The target is a bacterial protein of the carboxymuconolactone decarboxylase family. The site is mostly helical, taking in target residues from around M13 to F45 and L74 to R86, plus the C-terminal stretch from A116 to E124.

Target sequence: MPNKRYQQGLETMKQIHGGQAGENLINNLGEICPQITTLIIEWGFGKIMQNKVVDLKTRELAYIASLMTLGNALPQLQAHVEAALRIGATREEVIEIMTQTALCTGFPTAINAFIAVKPLLTKE

The binder is a 120-residue nanobody, numbered sequentially along its chain rather than by an antibody scheme.

Starting sequence: EVQLVESGGGLVQAGGSLRLSCAASGFTVSNSVTTWYRQAPGKEREWVAAILSGGRTNYADSVKGRFTISRDNSKNTVYLQMNSLKPEDTAVYYCNVLNIGGFAFAEYYWGQGTQVTVSS

In silico complex, binder last:
Amino acid sequence: MPNKRYQQGLETMKQIHGGQAGENLINNLGEICPQITTLIIEWGFGKIMQNKVVDLKTRELAYIASLMTLGNALPQLQAHVEAALRIGATREEVIEIMTQTALCTGFPTAINAFIAVKPLLTKE
Amino acid sequence: EVQLVESGGGLVQAGGSLRLSCAASGFTVSNSVTTWYRQAPGKEREWVAAILSGGRTNYADSVKGRFTISRDNSKNTVYLQMNSLKPEDTAVYYCNVLNIGGFAFAEYYWGQGTQVTVSS
């Protein structure tokens, strides 16, 4: 049932999360949760992510803050730190966002988040 | 179904080299973040090297300049080239892969580990 919004969603996923991201989602959840999979692709990436008022880098930094606050989404946090770096955020920008977010989450949540993404953020 | 298999470990004299492999099946490493960890007896597991999906590499200070992580997408394998090995590098080395599938989907896979022993 692909339509133009769905196809735009797949292309946007490729740009943000890499060329296999759509395939990985479909292969892992498409049979079990086809409605959620379609909503992620079509609505999330094909509609919402097409807005231009806030640029992609700023949005990814905001997603990092949101995901670390949840405390139970560490794989997603790592994926979005990787995405932020992929689209041009610097190591320093990601660290600053996580540090500022710690003011809202408290230390245990922030420490767990930093530990989870440490391999992505350590200098070369 | 989904597997990561580490290989290439063994016994080596100090100053020697080994190349570890992390071969994936059931998914593709090209859209993943791969991190090598190691754990010596009685110590906490520590990260060693990471390669991001875009190809950027990062290293822990203790191995920087001696170890090189790389990815061969055609073989669906990530490598850790370990040079100038020291006795303190003795550990079980584990491959961790984060498989990324969009905004909400991300899943870790772990290998079973391969032993590296560096004799003085």
């Amino acid at each position: 049932m692909p339509n133009k919004r769905y196809q735009q969603g797949l292309e946007t996923m490729k740009q943000i999360h890499g060329g296999q991201a759509g395939e990985n989602l479909i292969n892992n959840l498409g049979e079990i949760c086809p409605q959620i999979t379609t909503l992620i692709i079509e609505w999330g990436f094909g509609k919402i992510m097409q807005n231009k008022v806030v640029d992609l880098k700023t949005r990814e930094l905001a997603y990092i803050a949101s995901l670390m606050t949840l405390g139970n989404a560490l794989p997603q946090l790592q994926a979005h730190v990787e995405a932020a770096l992929r689209i041009g955020a610097t190591r320093e920008e990601v660290i600053e966002i996580m540090t500022q977010t710690a003011l809202c989450t408290g230390f245990p949540t922030a420490i767990n988040a930093f530990i989870a993404v440490k391999p992505l953020l350590t200098k070369e | 179904e989904v597997q990561l298999v580490e290989s290439g470990g063994g016994l080596v004299q100090a100053g020697g080299s080994l190349r570890l492999s992390c071969a994936a099946s059931g998914f593709t490493v090209s859209n993943s973040v791969t991190t090598w960890y190691r754990q010596a007896p009685g110590k906490e597991r520590e990260w060693v090297a990471a390669i991001l999906s875009g190809g950027r590499t990062n290293y822990a200070d203790s191995v920087k300049g001696r170890f090189t992580i790389s990815r061969d997408n055609s073989k669906n394998t990530v490598y850790l080239q370990m040079n100038s090995l020291k006795p303190e590098d003795t550990a079980v080395y584990y491959c961790n892969v984060l498989n990324i599938g969009g905004f909400a989907f991300a899943e870790y896979y772990w290998g079973q580990g391969t032993q590296v022993t560096v004799s003085s």

Every structure and binding outcome here was computed, not measured. Each variant was compared with the best design up to that point, called the parent sequence.

Predicted affinity for the T35I variant stayed about the same. Threonine and isoleucine at this CDR1 position both rested against target P119, while framework W47 lost its contact with target K118. The extra hydrophobic bulk brought no evident benefit, and the mutation was not kept.

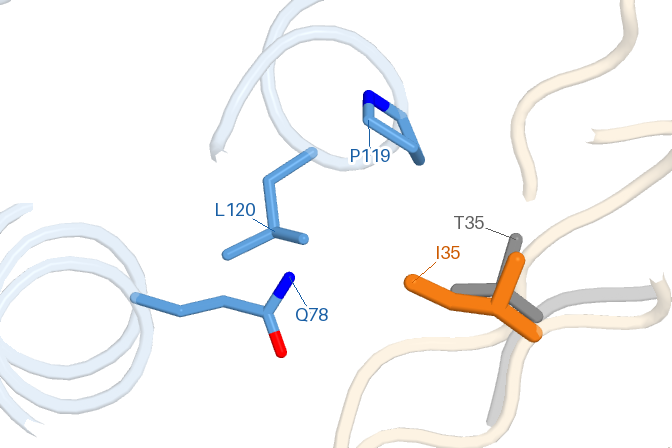
T35I near target Q78, P119 and L120, with the old side chain in gray, the new one in orange and target residues in blue. In every panel, a dashed line is a polar contact in that particular model; the discussion ignores those that don't recur across predictions.

The variant combining V33I, N99L and I100Q was predicted to bind better. In CDR1, I33 stayed against target E82 and also reached L120. In CDR3, L99 traded a hydrogen bond to target N24 for packing, while Q100 gave up packing against target H17 and hydrogen-bonded to E82. Binder T28 also gained a hydrogen bond to target Q20. No single mutation could be credited, and all three entered the parent sequence.

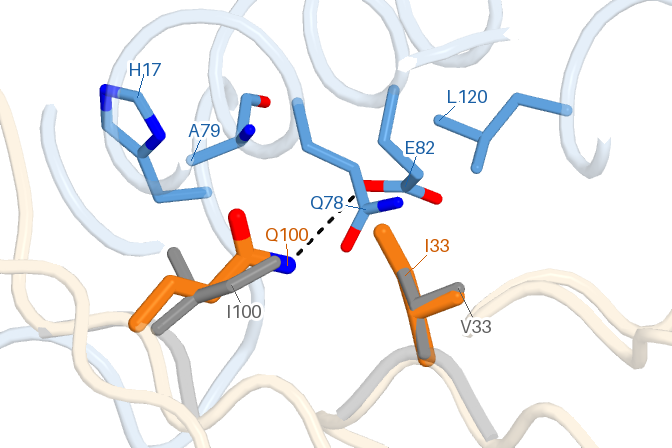
I100Q and V33I with target H17, Q78, A79, E82 and L120.

For A50F, the computed verdict was a severely impaired binder. The CDR2 alanine had sat against target P119, and with phenylalanine the complex could not be modelled reliably. There was probably no room for a ring there.

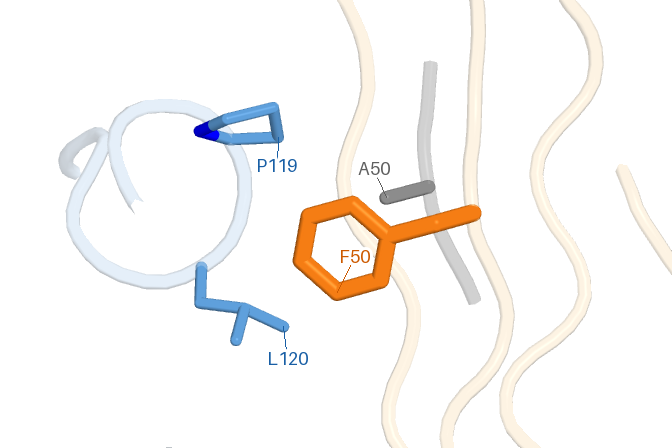
A50F beside target P119 and L120.

N31D with A106N weakened predicted affinity. In CDR1, D31 kept the hydrogen bonds to the backbone of target G19 and Q20 but lost contact with G18, and binder T28 lost its bond to Q20. In CDR3, N106 added target A79 to its contacts with P75 and Q76. A new charge near backbone carbonyls or a crowded position 106 could each have been responsible.

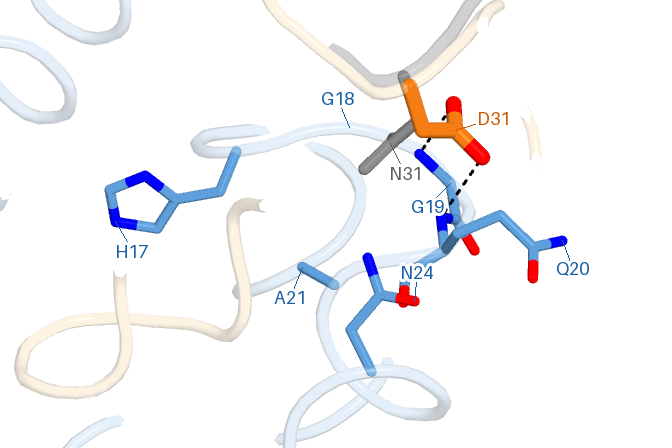
N31D beside target H17 through A21 and N24.

Against the parent sequence, the T57R and E107N variant had similar modelled affinity. CDR2 position 57 went from grazing target E124 to no consistent contact, so the arginine formed no lasting salt bridge. CDR3 position 107 swapped a faint contact with target N28 for one with P75. Neither mutation was retained.

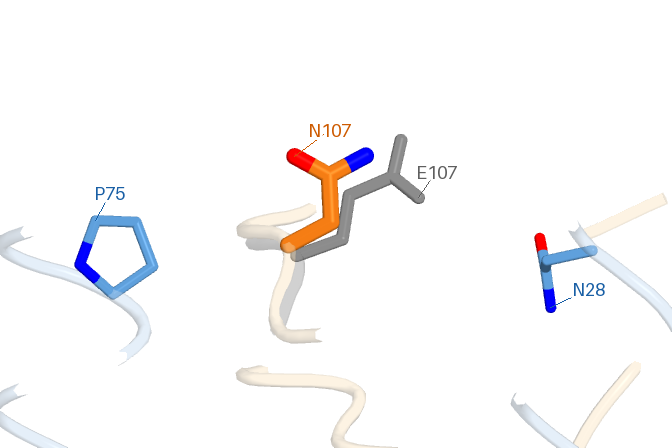
E107N with target N28 and P75.

The predicted outcome for T57N was a wash. Asparagine only brushed target E124, as threonine had, suggesting that this position was too peripheral to matter much. The parent sequence stood.

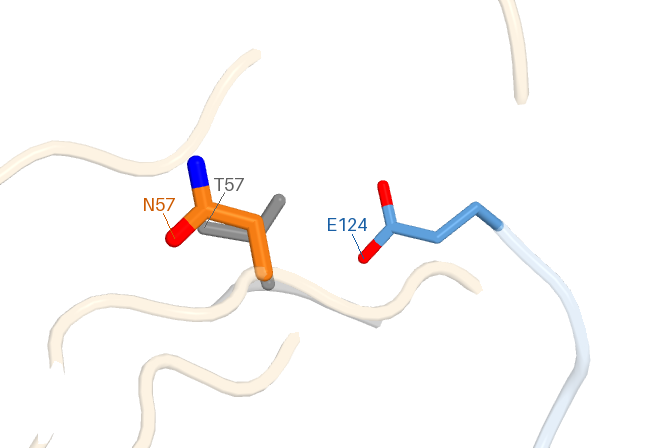
T57N near target E124.

Predicted affinity fell sharply for S53K with N58M, both in CDR2. S53 had hydrogen-bonded to target E82 and R86. Lysine made a salt bridge with E82 but brought its positive charge close to R86. Methionine packed against target L120 and T122, but could not reproduce the hydrogen bonds from N58 to the backbone of P119 and L120. Either change might explain the loss.

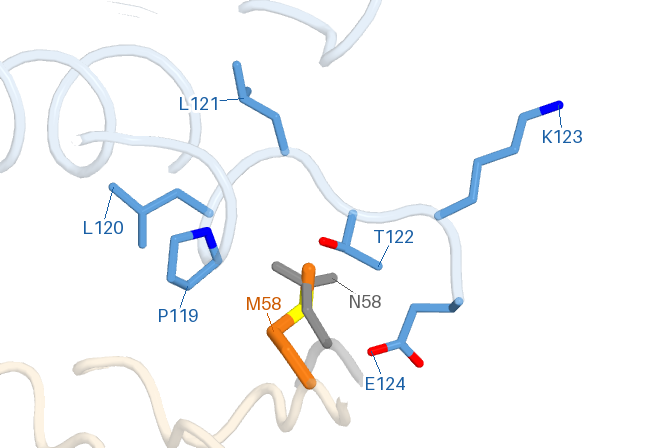
N58M along target P119 through E124.

The R56W and G101F variant was expected to bind worse. In CDR2, tryptophan settled against target L85, which arginine had only skimmed. In CDR3, phenylalanine turned the glycine's light contacts into packing against target N24, L25 and N28. However, binder L99 lost contact with N24 and F105 with N28, so the ring may have displaced its neighbors.

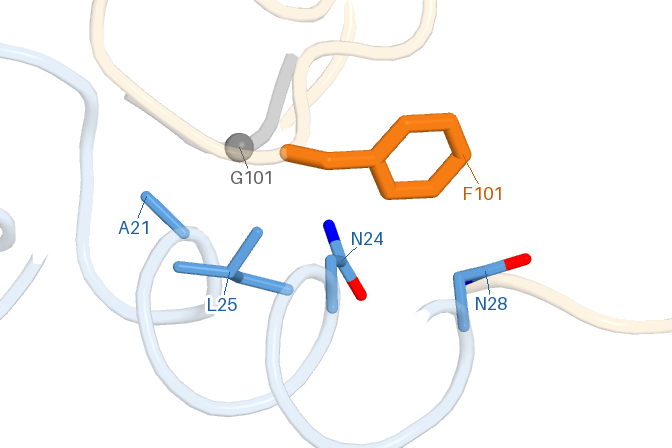
G101F with target A21, N24, L25 and N28.

G101N on its own was judged a much weaker binder in the predictions. Asparagine packed against target N24 and L25, while binder N31 lost a hydrogen bond to the backbone of target Q20. That bond also vanished with the neutral T57N, so it hardly explains the drop. Taken with G101F, the result suggests that the loop needed glycine's small size or flexibility.

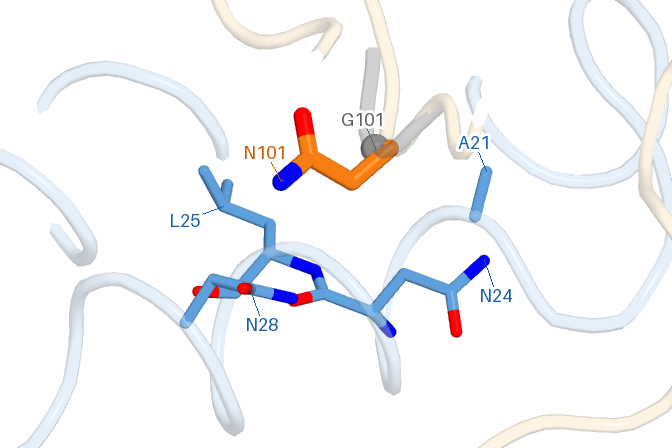
G101N with target A21, N24, L25 and N28.

S53W lowered computed affinity. Tryptophan spread across target I16, H17, G18, E82 and R86 and still hydrogen-bonded to E82, but the serine's bond to R86 and its backbone bond to E82 disappeared. Broader contact apparently could not replace that compact polar network.

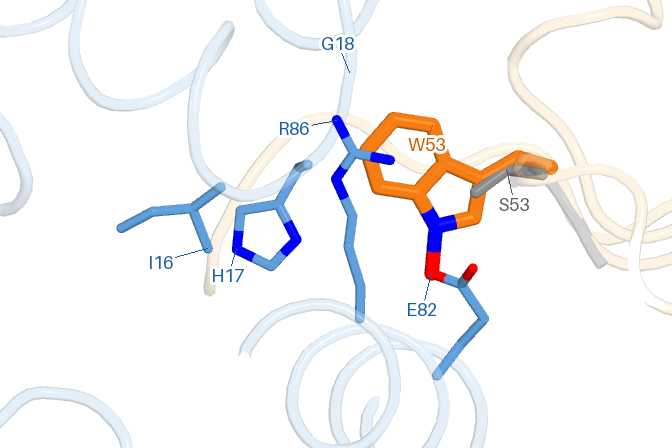
S53W among target I16, H17, G18, E82 and R86.

The variant carrying R56K, N58D and F103L ranked far below the parent sequence in predicted affinity. Previously, R56 had grazed target L85, N58 had bonded to the target backbone, and F103 in CDR3 had packed against target F45 and Y63. No dependable bound structure emerged, leaving the cause unresolved, although aspartate lacks the amide with which asparagine donates hydrogen bonds.

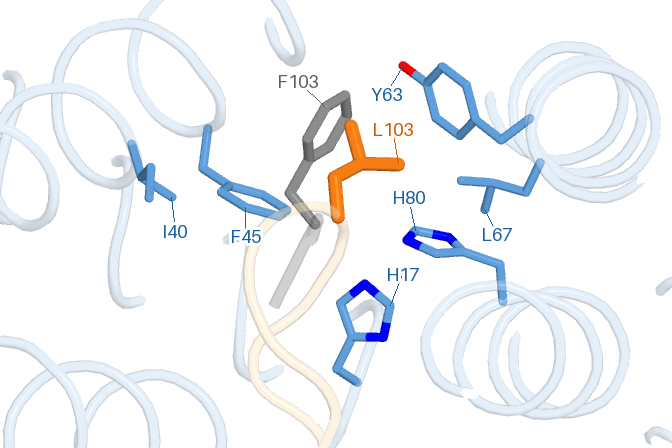
F103L with target H17, I40, F45, Y63, L67 and H80.

For S53D with G54V, the modelled outcome was a loss. Aspartate formed a salt bridge with target R86 but sat close to the negative E82, mirroring the lysine's conflict. Next door in CDR2, valine packed against R86, which glycine had hardly touched. Its effect was not isolated, but neutral serine plausibly suited this oppositely charged pair better than either charge did.

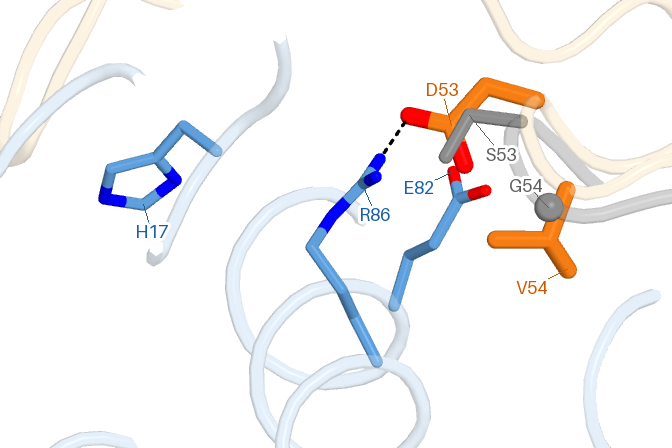
S53D and G54V with target H17, E82 and R86.

Predicted affinity went up for T28S with Y108W. In CDR1, serine gave up the threonine's hydrogen bond to target Q20, while binder N31 regained one to the backbone of target H17. In CDR3, tryptophan kept the tyrosine's packing against target P75 and Q78, extended it to L74 and A116, and hydrogen-bonded to Q78. The larger ring is a plausible source of the gain, though it was not tested alone. Both mutations joined the parent sequence.

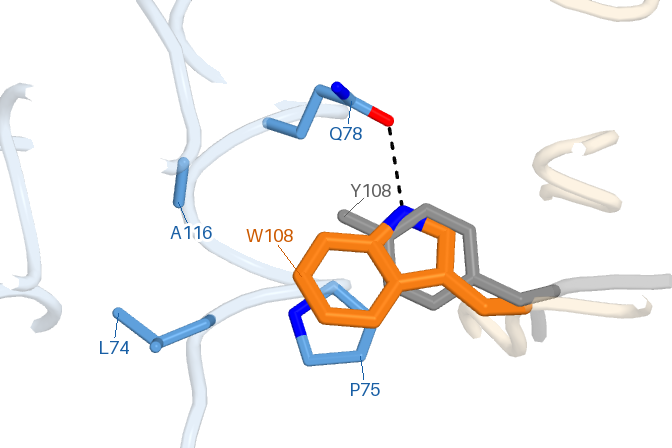
Y108W against target L74, P75, Q78 and A116.

The F103G variant was predicted to bind better. Glycine surrendered the ring's packing against target F45, Y63 and H80, along with a backbone hydrogen bond to H80. Its neighbors found new partners: Q100 switched its hydrogen bond from target E82 to the backbone of H17, G102 also bonded to H17, and A104 reached target I40. Removing the ring may have let CDR3 settle more comfortably. This mutation was carried forward.

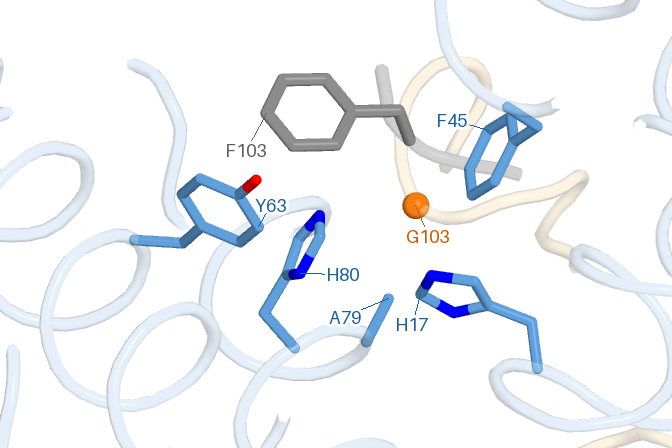
F103G with target H17, F45, Y63, A79 and H80.

The computed verdict on A106T was an impaired binder. Threonine kept the alanine's packing against target P75 and Q76 and added a hydrogen bond to Q76. Meanwhile, binder A104 lost its backbone bond to Q76, I33 lost contact with target Q78, and W108 with target A116. As possibly with A106N, a larger side chain seemed to crowd the loop.

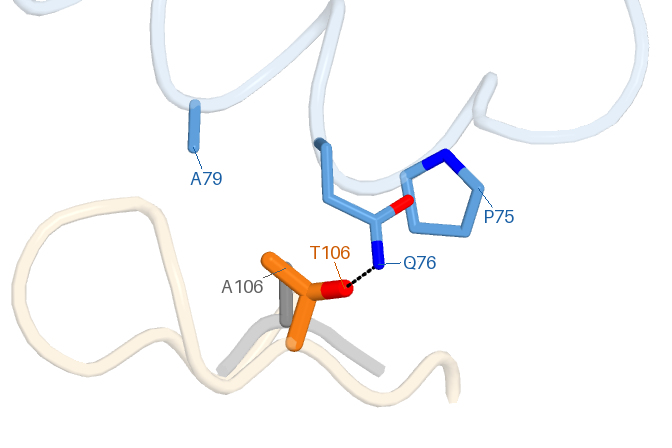
A106T beside target P75, Q76 and A79.

The best design overall carried T28S, V33I, N99L, I100Q, F103G and Y108W. It had a confidently modelled interface and was predicted to bind far better than the starting nanobody.

Final sequence: EVQLVESGGGLVQAGGSLRLSCAASGFSVSNSITTWYRQAPGKEREWVAAILSGGRTNYADSVKGRFTISRDNSKNTVYLQMNSLKPEDTAVYYCNVLLQGGGAFAEWYWGQGTQVTVSS

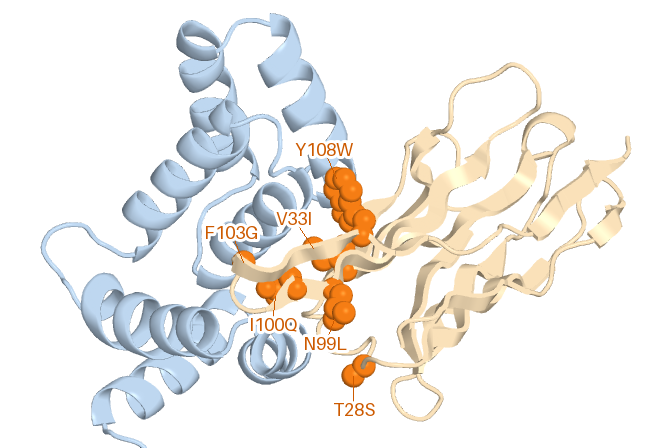
The final complex, with the target in pale blue, the binder in pale orange and side chains that differ from the start as orange spheres.

For this target, the predictions favor hydrophobic packing framed by neutral hydrogen-bonding side chains. Binder L98, A106 and W108 covered the patch around target P75, I33 and L52 met target L120, and T35, W47 and A50 surrounded target P119. The favored polar residues were serine at 53 for target E82 and R86, asparagine at 31 and 58 for exposed target backbone, and glutamine at 100 near target H17.

The predictions also favor staying small, with alanine at binder positions 50 and 106 and glycine at 101 and 103. They argue against charge or bulk at 53 and against replacing N58, though the charged substitutions and both changes at 58 came with other mutations. Positions 57 and 107 appeared tolerant. Above all, they caution against enlarging a side chain just to add contacts, since several variants that did so were expected to bind worse.